# Antibody replacements against a Tetragenococcus PTS EIIA protein

The target is a PTS EIIA type-2 domain-containing protein from Tetragenococcus: MKHDQLFNIYKEQNFSSKEEILTFLSKESCKYTGISNIEFKNEILKREEQGSIEIAPGVLLPHFESSSFIKSKIFILPIKPEIKEWNEEIQNVHLVIAILLKTDEDSSIKQKITQFTRKLADDDYLDRLMNAETKNNN

The starting binder is an antibody Fv with heavy and light variable domains: VH: EVQLVQSGAEVKKPGSSVKVSCKASGGTFSDYEFSWVRQAPGQGLEWMGVIRVHRGVTNYAQKFQGRVTITADESTSTAYMELSSLRSEDTAVYYCARLFKGTYYIAYWGQGTLVTVSS VL: NFMLTQPHSVSESPGKTVTISCTRSSGSSIDNIFQWYQQRPGSAPTTVIYENTKRASGVPDRFSGSIDSSSNSASLTISGLKTEDEADYYCQSIDNMLMILVFGGGTKLTVL

Modelled complex:
């Protein structure tokens, strides 16, 4: 039953800048999905140009779809201490959630991603994700 | 029980701005997400953007990025949409629309506000 | 981004059944969740079907929605057509990668 981990949660990481966070996500994305570091960073920056990635104060949801992914992943990155400035519009970043969607992904996996994104509208759920001190949040 | 009442029709000159209001009644205002959708004469529905009132965050369709501002005033239970640098192709009926938090469908529509941009 | 394609118009006689299709272009959508809205001339849209198959409050049970995941499409079926059903019908889905609402071009239903 050890099939297809969709979620990776990275507690107790120390980041001091946006660039460190993007570099970390790039390496993890390459490791699990096969995307190149350069393609990953370009796609995330392109996504930021298309509109806001902030879904709550200090909570970012960078995401994109690629045929370069061999599978979909969700990376959850509690940020402690927070990043003071991400860009001119986004401050005090304490949670980064990256969604990497494989083109033509299986419908059962797409449904899990959709269910997850709907939960992000629930403030109690966001608080649980932001509070990295809780080890087992089923 | 939930009603969305929009401000009246407006006639604007090219290059100006318009600010349409949408007063909500019923329910707790900060539990709403408000979308703005427009419809040009003889055309279909076009999504413009959303505000998540509780969180105070917005997201805009790329076509309108830089020209649209969506805001909310909890003290008056009113959402606003402001569109700047108006052109004749911005002539449309502008609808406010309420979504329940965590859904992707419009539960309630305002009556619409006709904005005419004439030279 | 994807587009939603609907026929421009459909027509059918009173008492008959009509089906309006909505096809999503290939691309970057992670769910198969569609909504349907009705708009009578001079009026705001109203919600008819949400989350593929659920009828909004007050919508007669002769309205039904369905999806076909293999063809990336949705359908609105109206049985026992009445003249009051004459309206424009819009499908809607979401682009999950952009978190935006996407509307179809609309279908004008004529009841002859």
């Amino acid at each position: 039953m050890k099939h297809d981990q969709l979620f990776n949660i990275y507690k107790e990481q120390n980041f001091s800048s946006k660039e460190e966070i993007l570099t970390f996500l790039s390496k993890e994305s390459c490791k699990y999905t096969g995307i190149s570091n350069i393609e990953f960073k370009n796609e995330i920056l392109k996504r930021e140009e298309q509109g806001s990635i902030e879904i709550a104060p200090g909570v970012l949801l960078p995401h994109f779809e690629s045929s370069s992914f061999i599978k979909s992943k969700i990376f959850i990155l509690p940020i402690k201490p927070e990043i003071k400035e991400w860009n001119e519009e986004i401050q005090n970043v304490h949670l980064v959630i990256a969604i990497l969607l494989k083109t033509d992904e299986d419908s059962s996996i797409k449904q899990k991603i959709t269910q997850f994104t709907r939960k992000l509208a629930d403030d109690d759920y966001l608080d649980r994700l932001m509070n990295a001190e809780t080890k087992n949040n089923n | 029980e939930v009603q969305l009442v929009q401000s009246g029709a407006e006639v604007k000159k090219p290059g100006s701005s318009v600010k349409v209001s949408c007063k909500a009644s019923g329910g707790t205002f900060s539990d709403y997400e408000f979308s703005w959708v427009r419809q040009a004469p003889g055309q279909g529905l076009e999504w413009m953007g959303v505000i998540r009132v509780h969180r105070g965050v917005t997201n805009y369709a790329q076509k309108f990025q830089g020209r649209v501002t969506i805001t909310a005033d909890e003290s008056t239970s009113t959402a606003y949409m402001e569109l700047s640098s108006l052109r004749s192709e911005d002539t449309a009926v502008y609808y406010c629309a309420r979504l329940f938090k965590g859904t992707y469908y419009i539960a309630y529509w305002g009556q619409g506000t006709l904005v005419t941009v004439s030279s | 981004n994807f587009m939603l394609t609907q026929p421009h118009s459909v027509s059918e006689s009173p008492g008959k059944t009509v089906t309006i299709s909505c096809t999503r272009s290939s691309g970057s959508s992670i769910d198969n969740i569609f909504q349907w809205y009705q708009q009578r001339p001079g009026s705001a849209p109203t919600t008819v079907i949400y989350e593929n198959t659920k009828r909004a409050s007050g919508v007669p049970d002769r309205f039904s929605g369905s999806i076909d995941s293999s063809s990336n499409s949705a359908s609105l079926t109206i049985s026992g057509l009445k003249t009051e059903d004459e309206a424009d019908y819009y499908c809607q889905s979401i682009d999950n990668m952009l978190m935006i609402l996407v509307f179809g071009g609309g279908t004008k239903l004529t009841v002859l």

Numbering is sequential along each chain. Antibody residues are marked heavy or light, and all others belong to the target.

The site combines helices, strands and loops. In CDR-H2, heavy R55 forms a salt bridge with D123 and hydrogen bonds to the backbone of I55, L120 and A121. Heavy Y104, in CDR-H3, rests on R118. Light I30, in CDR-L1, lies against L101 and I113, while light M97 and L98, in CDR-L3, cover H63, F64, R47 and Q50.

All structures and binding outcomes here are computed predictions, not measurements. Each trial is compared with the parent, the best design so far.

## Trial 1: light M97H

With light M97H in place, predicted binding falls sharply. The parent's methionine lies against H63 and F64, and its backbone hydrogen bonds to H63. The variant cannot be placed reliably, so its contacts are unknown. A rigid, polar ring may fit poorly where a flexible, nonpolar chain sits. The parent stays.

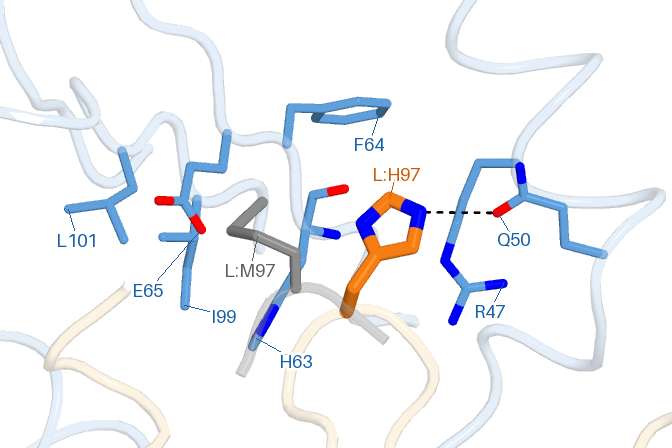
Light M97H near H63, F64 and I99, with the old side chain gray, the new one orange and target residues blue. Each close-up shows one of several predicted models, with close polar atoms joined by dashes; a bond that most other predictions lack is treated as absent in the text.

## Trial 2: heavy Y104R + light I30Y

Against the parent, heavy Y104R + light I30Y is predicted to bind more weakly. Heavy R104 gives up the packing on R118 and only grazes A121. Light Y30 keeps L101 and I113 and adds K102, E105, K110 and T114. Heavy R52 engages A121 and D123, while heavy R55 loses A121. Added contacts evidently need not improve a design, though neither replacement can be blamed alone. Both are dropped.

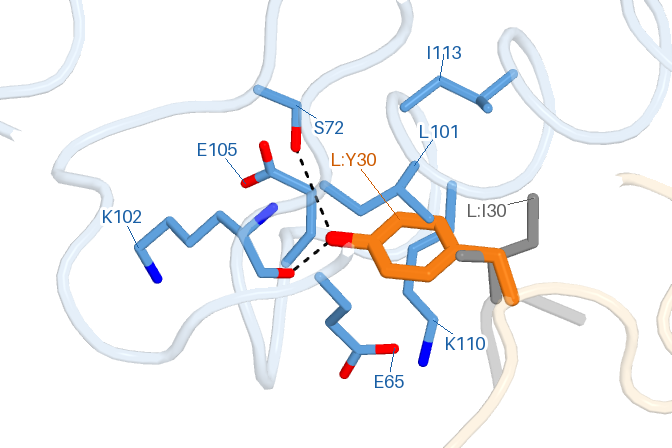
Light I30Y beside L101, K102, E105, K110 and I113.

## Trial 3: heavy R55N + light S29D

Modelled with the target, heavy R55N + light S29D appears to be a far weaker binder. No dependable pose emerges. Asparagine lacks the charge and reach with which heavy R55 engages D123 and the nearby backbone. Light S29 skims E65 and K110, so an aspartate there might be repelled by E65. Either could matter, and neither is kept.

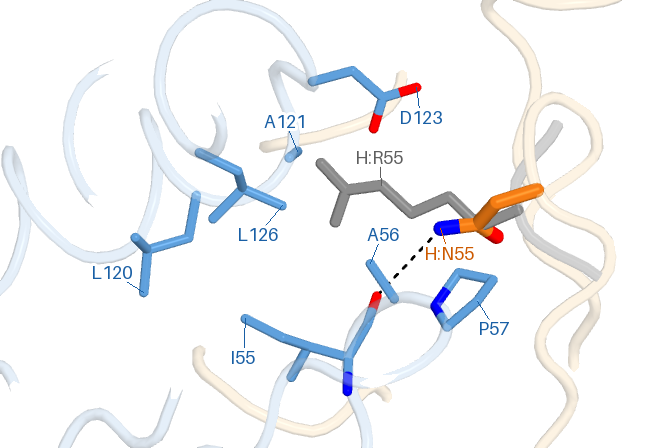
Heavy R55N near I55, L120, A121 and D123.

## Trial 4: heavy E33M + light M99R

The predicted effect of heavy E33M + light M99R on binding is favorable. Neither old residue touches the target steadily. Now heavy M33, in CDR-H1, meets A121, whose methyl group suits a nonpolar partner. Light R99, in CDR-L3, lies along I55 and hydrogen bonds to the E54 backbone.

The pose shifts, and heavy R52 takes over from heavy R55 at A56 and the backbone of I55 and L120. The gain belongs to the pair, which is carried forward.

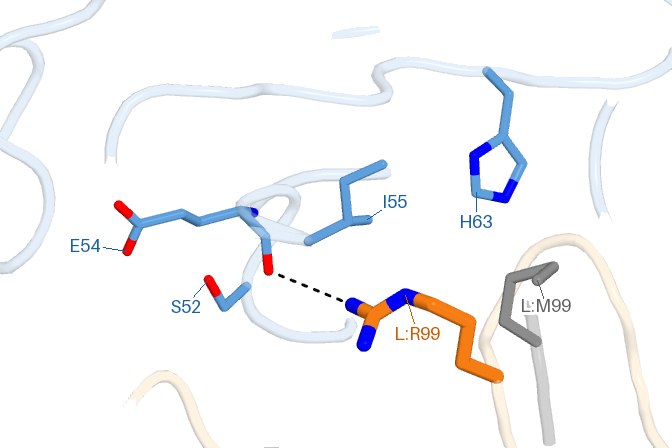
Light M99R beside S52, E54 and I55.

## Trial 5: heavy V57K + light N96R

The affinity of heavy V57K + light N96R is estimated to be far below the parent's. In the parent, heavy V57 nestles against the loop from E54 to P57, and light N96 touches T117. The variant gives no trustworthy pose. Long, positive side chains may crowd these spots, and light R96 could also be repelled by R118. The parent stays.

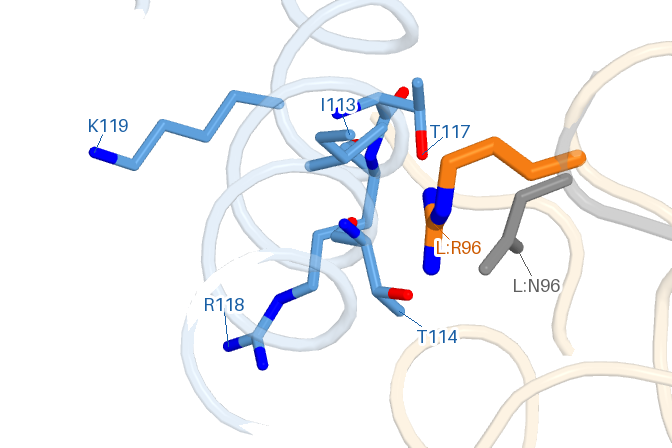
Light N96R near T114, T117 and R118, with the variant laid onto the parent's pose.

## Trial 6: light N96S

With light N96S in place, predicted binding rises. Where asparagine only leans on T117, serine hydrogen bonds to it and packs against both T117 and R118. Nearby, light D31 gains contact with T114 and a salt bridge to R118, and light I94 also reaches R118. The smaller side chain probably lets the light chain settle against this helix. This variant becomes the parent.

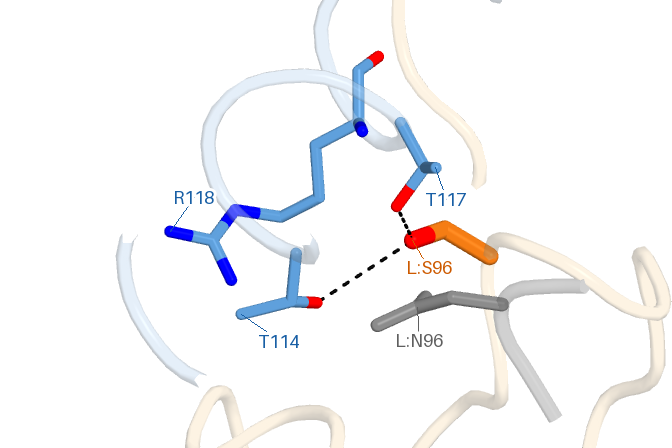
Light N96S beside T114, T117 and R118.

## Trial 7: heavy Y104L + light I33D

Compared with the parent, heavy Y104L + light I33D is weaker in predicted binding. Heavy Y104 spans R118 and A121, whereas leucine reaches only A121. Light D33 keeps the isoleucine's contact with R118 and adds a salt bridge, but light I94 loses R118 and heavy R52 loses A121. The new charge pair apparently cannot offset these losses. Both replacements are dropped.

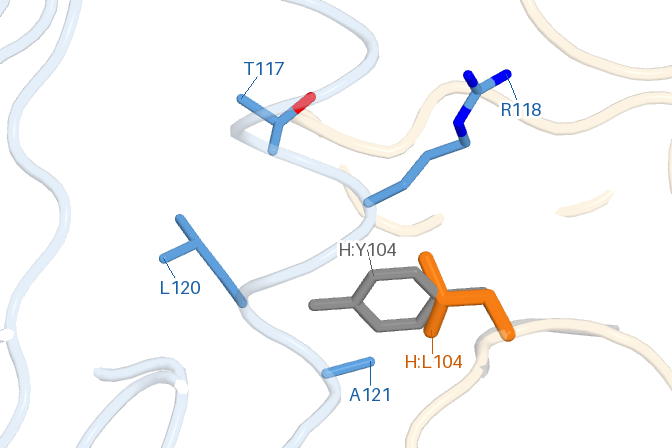
Heavy Y104L near R118 and A121.

## Trial 8: heavy R55Y

In the modelled complex, heavy R55Y appears to be a stronger binder. The parent's arginine by now touches only P57. Tyrosine lies against A56, P57, L126, D127 and M130, with hydrogen bonds to D127 and the D123 backbone. Heavy H54 also gains contacts with both aspartates, although heavy R52 loses its bond to I55 and heavy V57 leaves P57. A ring tipped with a hydroxyl plausibly suits this nonpolar patch and its acidic rim. The replacement is carried forward.

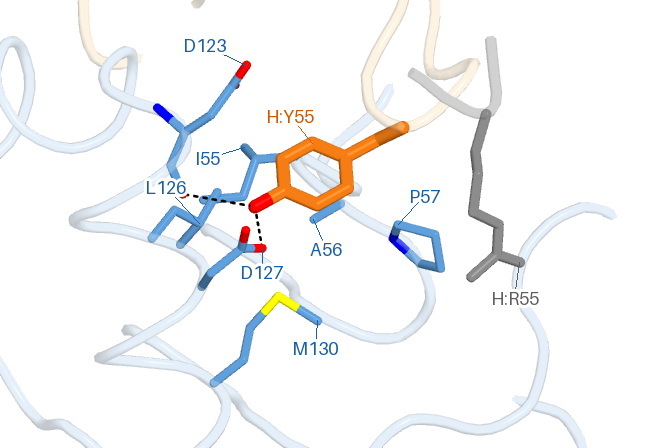
Heavy R55Y among P57, L126, D127 and M130, with the old binder laid onto the new pose.

## Trial 9: light R99E

The computed effect of light R99E on binding is unfavorable. The arginine sits near the like charge of R47, yet it packs against I55 and hydrogen bonds to the S52 backbone. Glutamate makes no lasting contact, and light D31 and S96 lose packing on the helix. The arginine's contacts seem to outweigh any repulsion, and it stays.

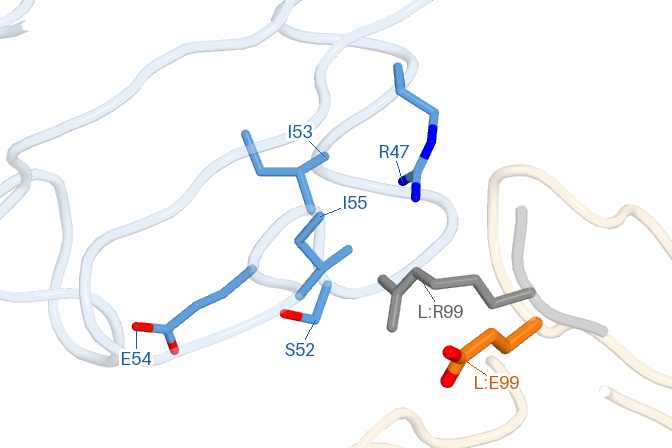
Light R99E near R47, S52 and I55.

## Trial 10: heavy T103S + light M97L

The affinity of heavy T103S + light M97L is estimated to be close to the parent's. Heavy position 103 only brushes A121 with either side chain. Light L97 preserves the methionine's packing against H63, I99 and T117, although the backbone hydrogen bond to H63 goes and light S96 loses R118. The parent is retained.

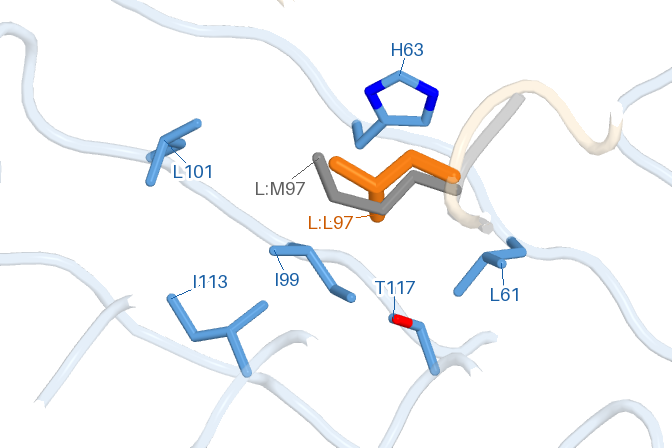
Light M97L beside H63, I99 and T117.

## Trial 11: heavy Y105W

With heavy Y105W in place, predicted binding stays level. The larger ring in CDR-H3 rests on R118, which tyrosine hardly reaches, while heavy Y55 loses its bond to the D123 backbone. These changes may cancel, or both may be minor. The parent stays.

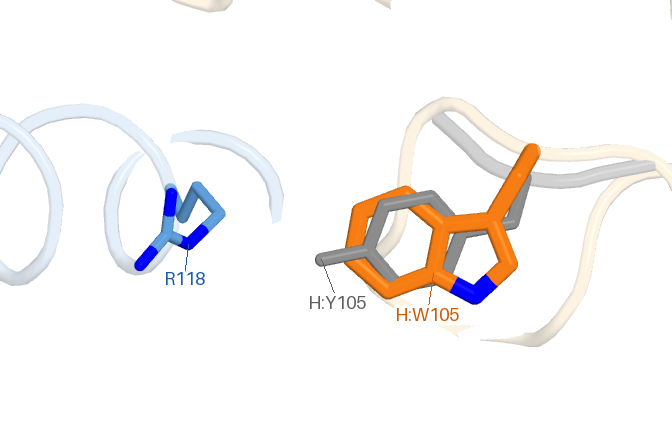
Heavy Y105W next to R118.

## Trial 12: light M97L

Light M97L alone is predicted to be equivalent to the parent. Packing against H63, I99 and T117 again survives, while the bond to H63 and the contact between light S96 and R118 disappear. Set beside the histidine result, this suggests that aliphatic packing matters more here than that hydrogen bond. Methionine is retained.

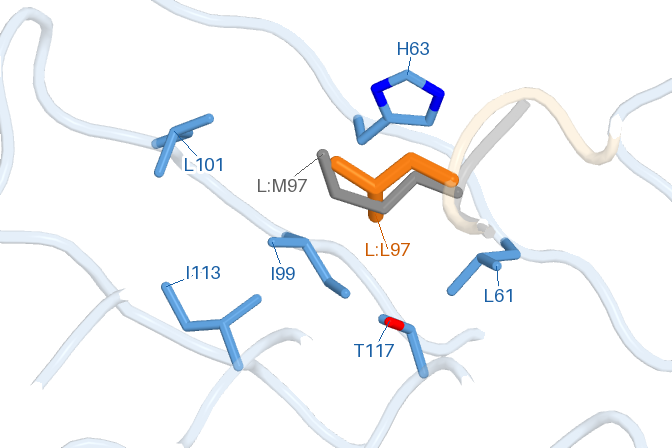
Light M97L among L61, H63, I99 and T117.

## Trial 13: heavy G102I

Modelled on the target, heavy G102I looks like a far weaker binder. The CDR-H3 glycine lies at the edge of R118, A121 and D122. Isoleucine presses on R118, while heavy M33 and Y104 lose A121 and light S96 loses R118. A salt bridge from heavy K101 to D123 and a bond from light R99 to the E54 backbone do not compensate. The branched side chain may wedge the surfaces apart or distort the loop. Glycine stays.

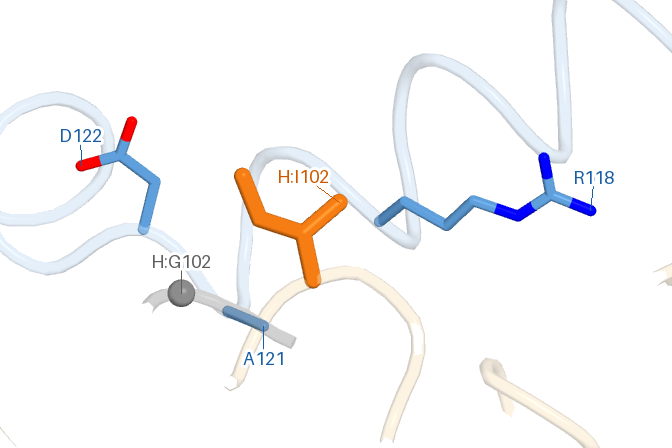
Heavy G102I near R118, A121 and D122, with the old binder laid onto the new pose.

## Trial 14: light R99N

Light R99N has an unfavorable predicted effect on binding. Asparagine loses the bond to the S52 backbone and scarcely reaches I55, and light D31 and S96 again lose packing. Since both a neutral and an acidic replacement fall short, arginine's combination of length and hydrogen bond donors probably matters. The parent is kept.

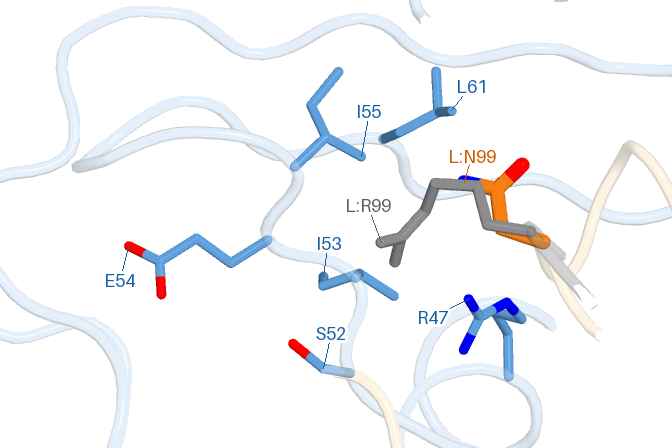
Light R99N near R47, S52 and I55.

## The final design

The best design carries heavy E33M + heavy R55Y + light N96S + light M99R and is predicted to bind far better than the start, with a confidently modelled interface.

Its sequence is: VH: EVQLVQSGAEVKKPGSSVKVSCKASGGTFSDYMFSWVRQAPGQGLEWMGVIRVHYGVTNYAQKFQGRVTITADESTSTAYMELSSLRSEDTAVYYCARLFKGTYYIAYWGQGTLVTVSS VL: NFMLTQPHSVSESPGKTVTISCTRSSGSSIDNIFQWYQQRPGSAPTTVIYENTKRASGVPDRFSGSIDSSSNSASLTISGLKTEDEADYYCQSIDSMLRILVFGGGTKLTVL

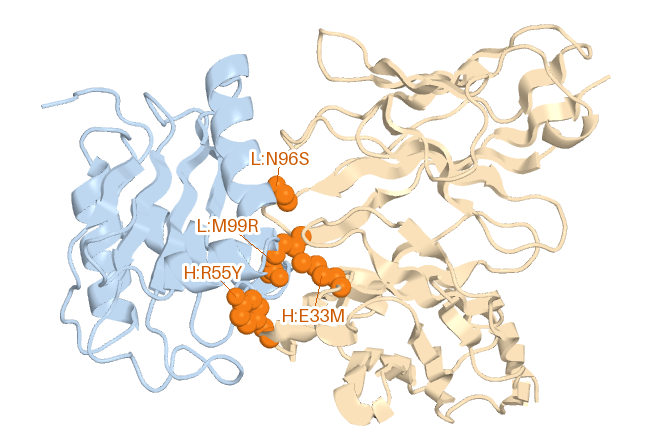
The final complex, with the target pale blue, the binder pale orange and side chains that differ from the start as orange spheres.

## What this target wants from a binder

On the heavy chain, the predictions favor tyrosine at position 55 in the final pose, covering P57, L126 and M130 while bonding to D127. Heavy M33 and Y104 supply packing around A121, and heavy R52 provides backbone hydrogen bonds and a positive partner for D123.

On the light chain, they favor a small hydroxyl side chain at position 96 against T117, methionine or leucine at 97 against H63 and I99, and a long hydrogen bond donor, arginine, at 99. Light I30 covers the nonpolar L101 and I113, while light D31, I33 and I94 meet R118 with negative charge and packing.

The predictions argue against bulk at heavy 102, histidine at light 97, and glutamate or asparagine at light 99. Long positive residues at heavy 57 and light 96, and replacing heavy Y104, also look risky, though that evidence comes only from paired replacements. Throughout, a new contact has to be weighed against the neighboring contacts it disturbs.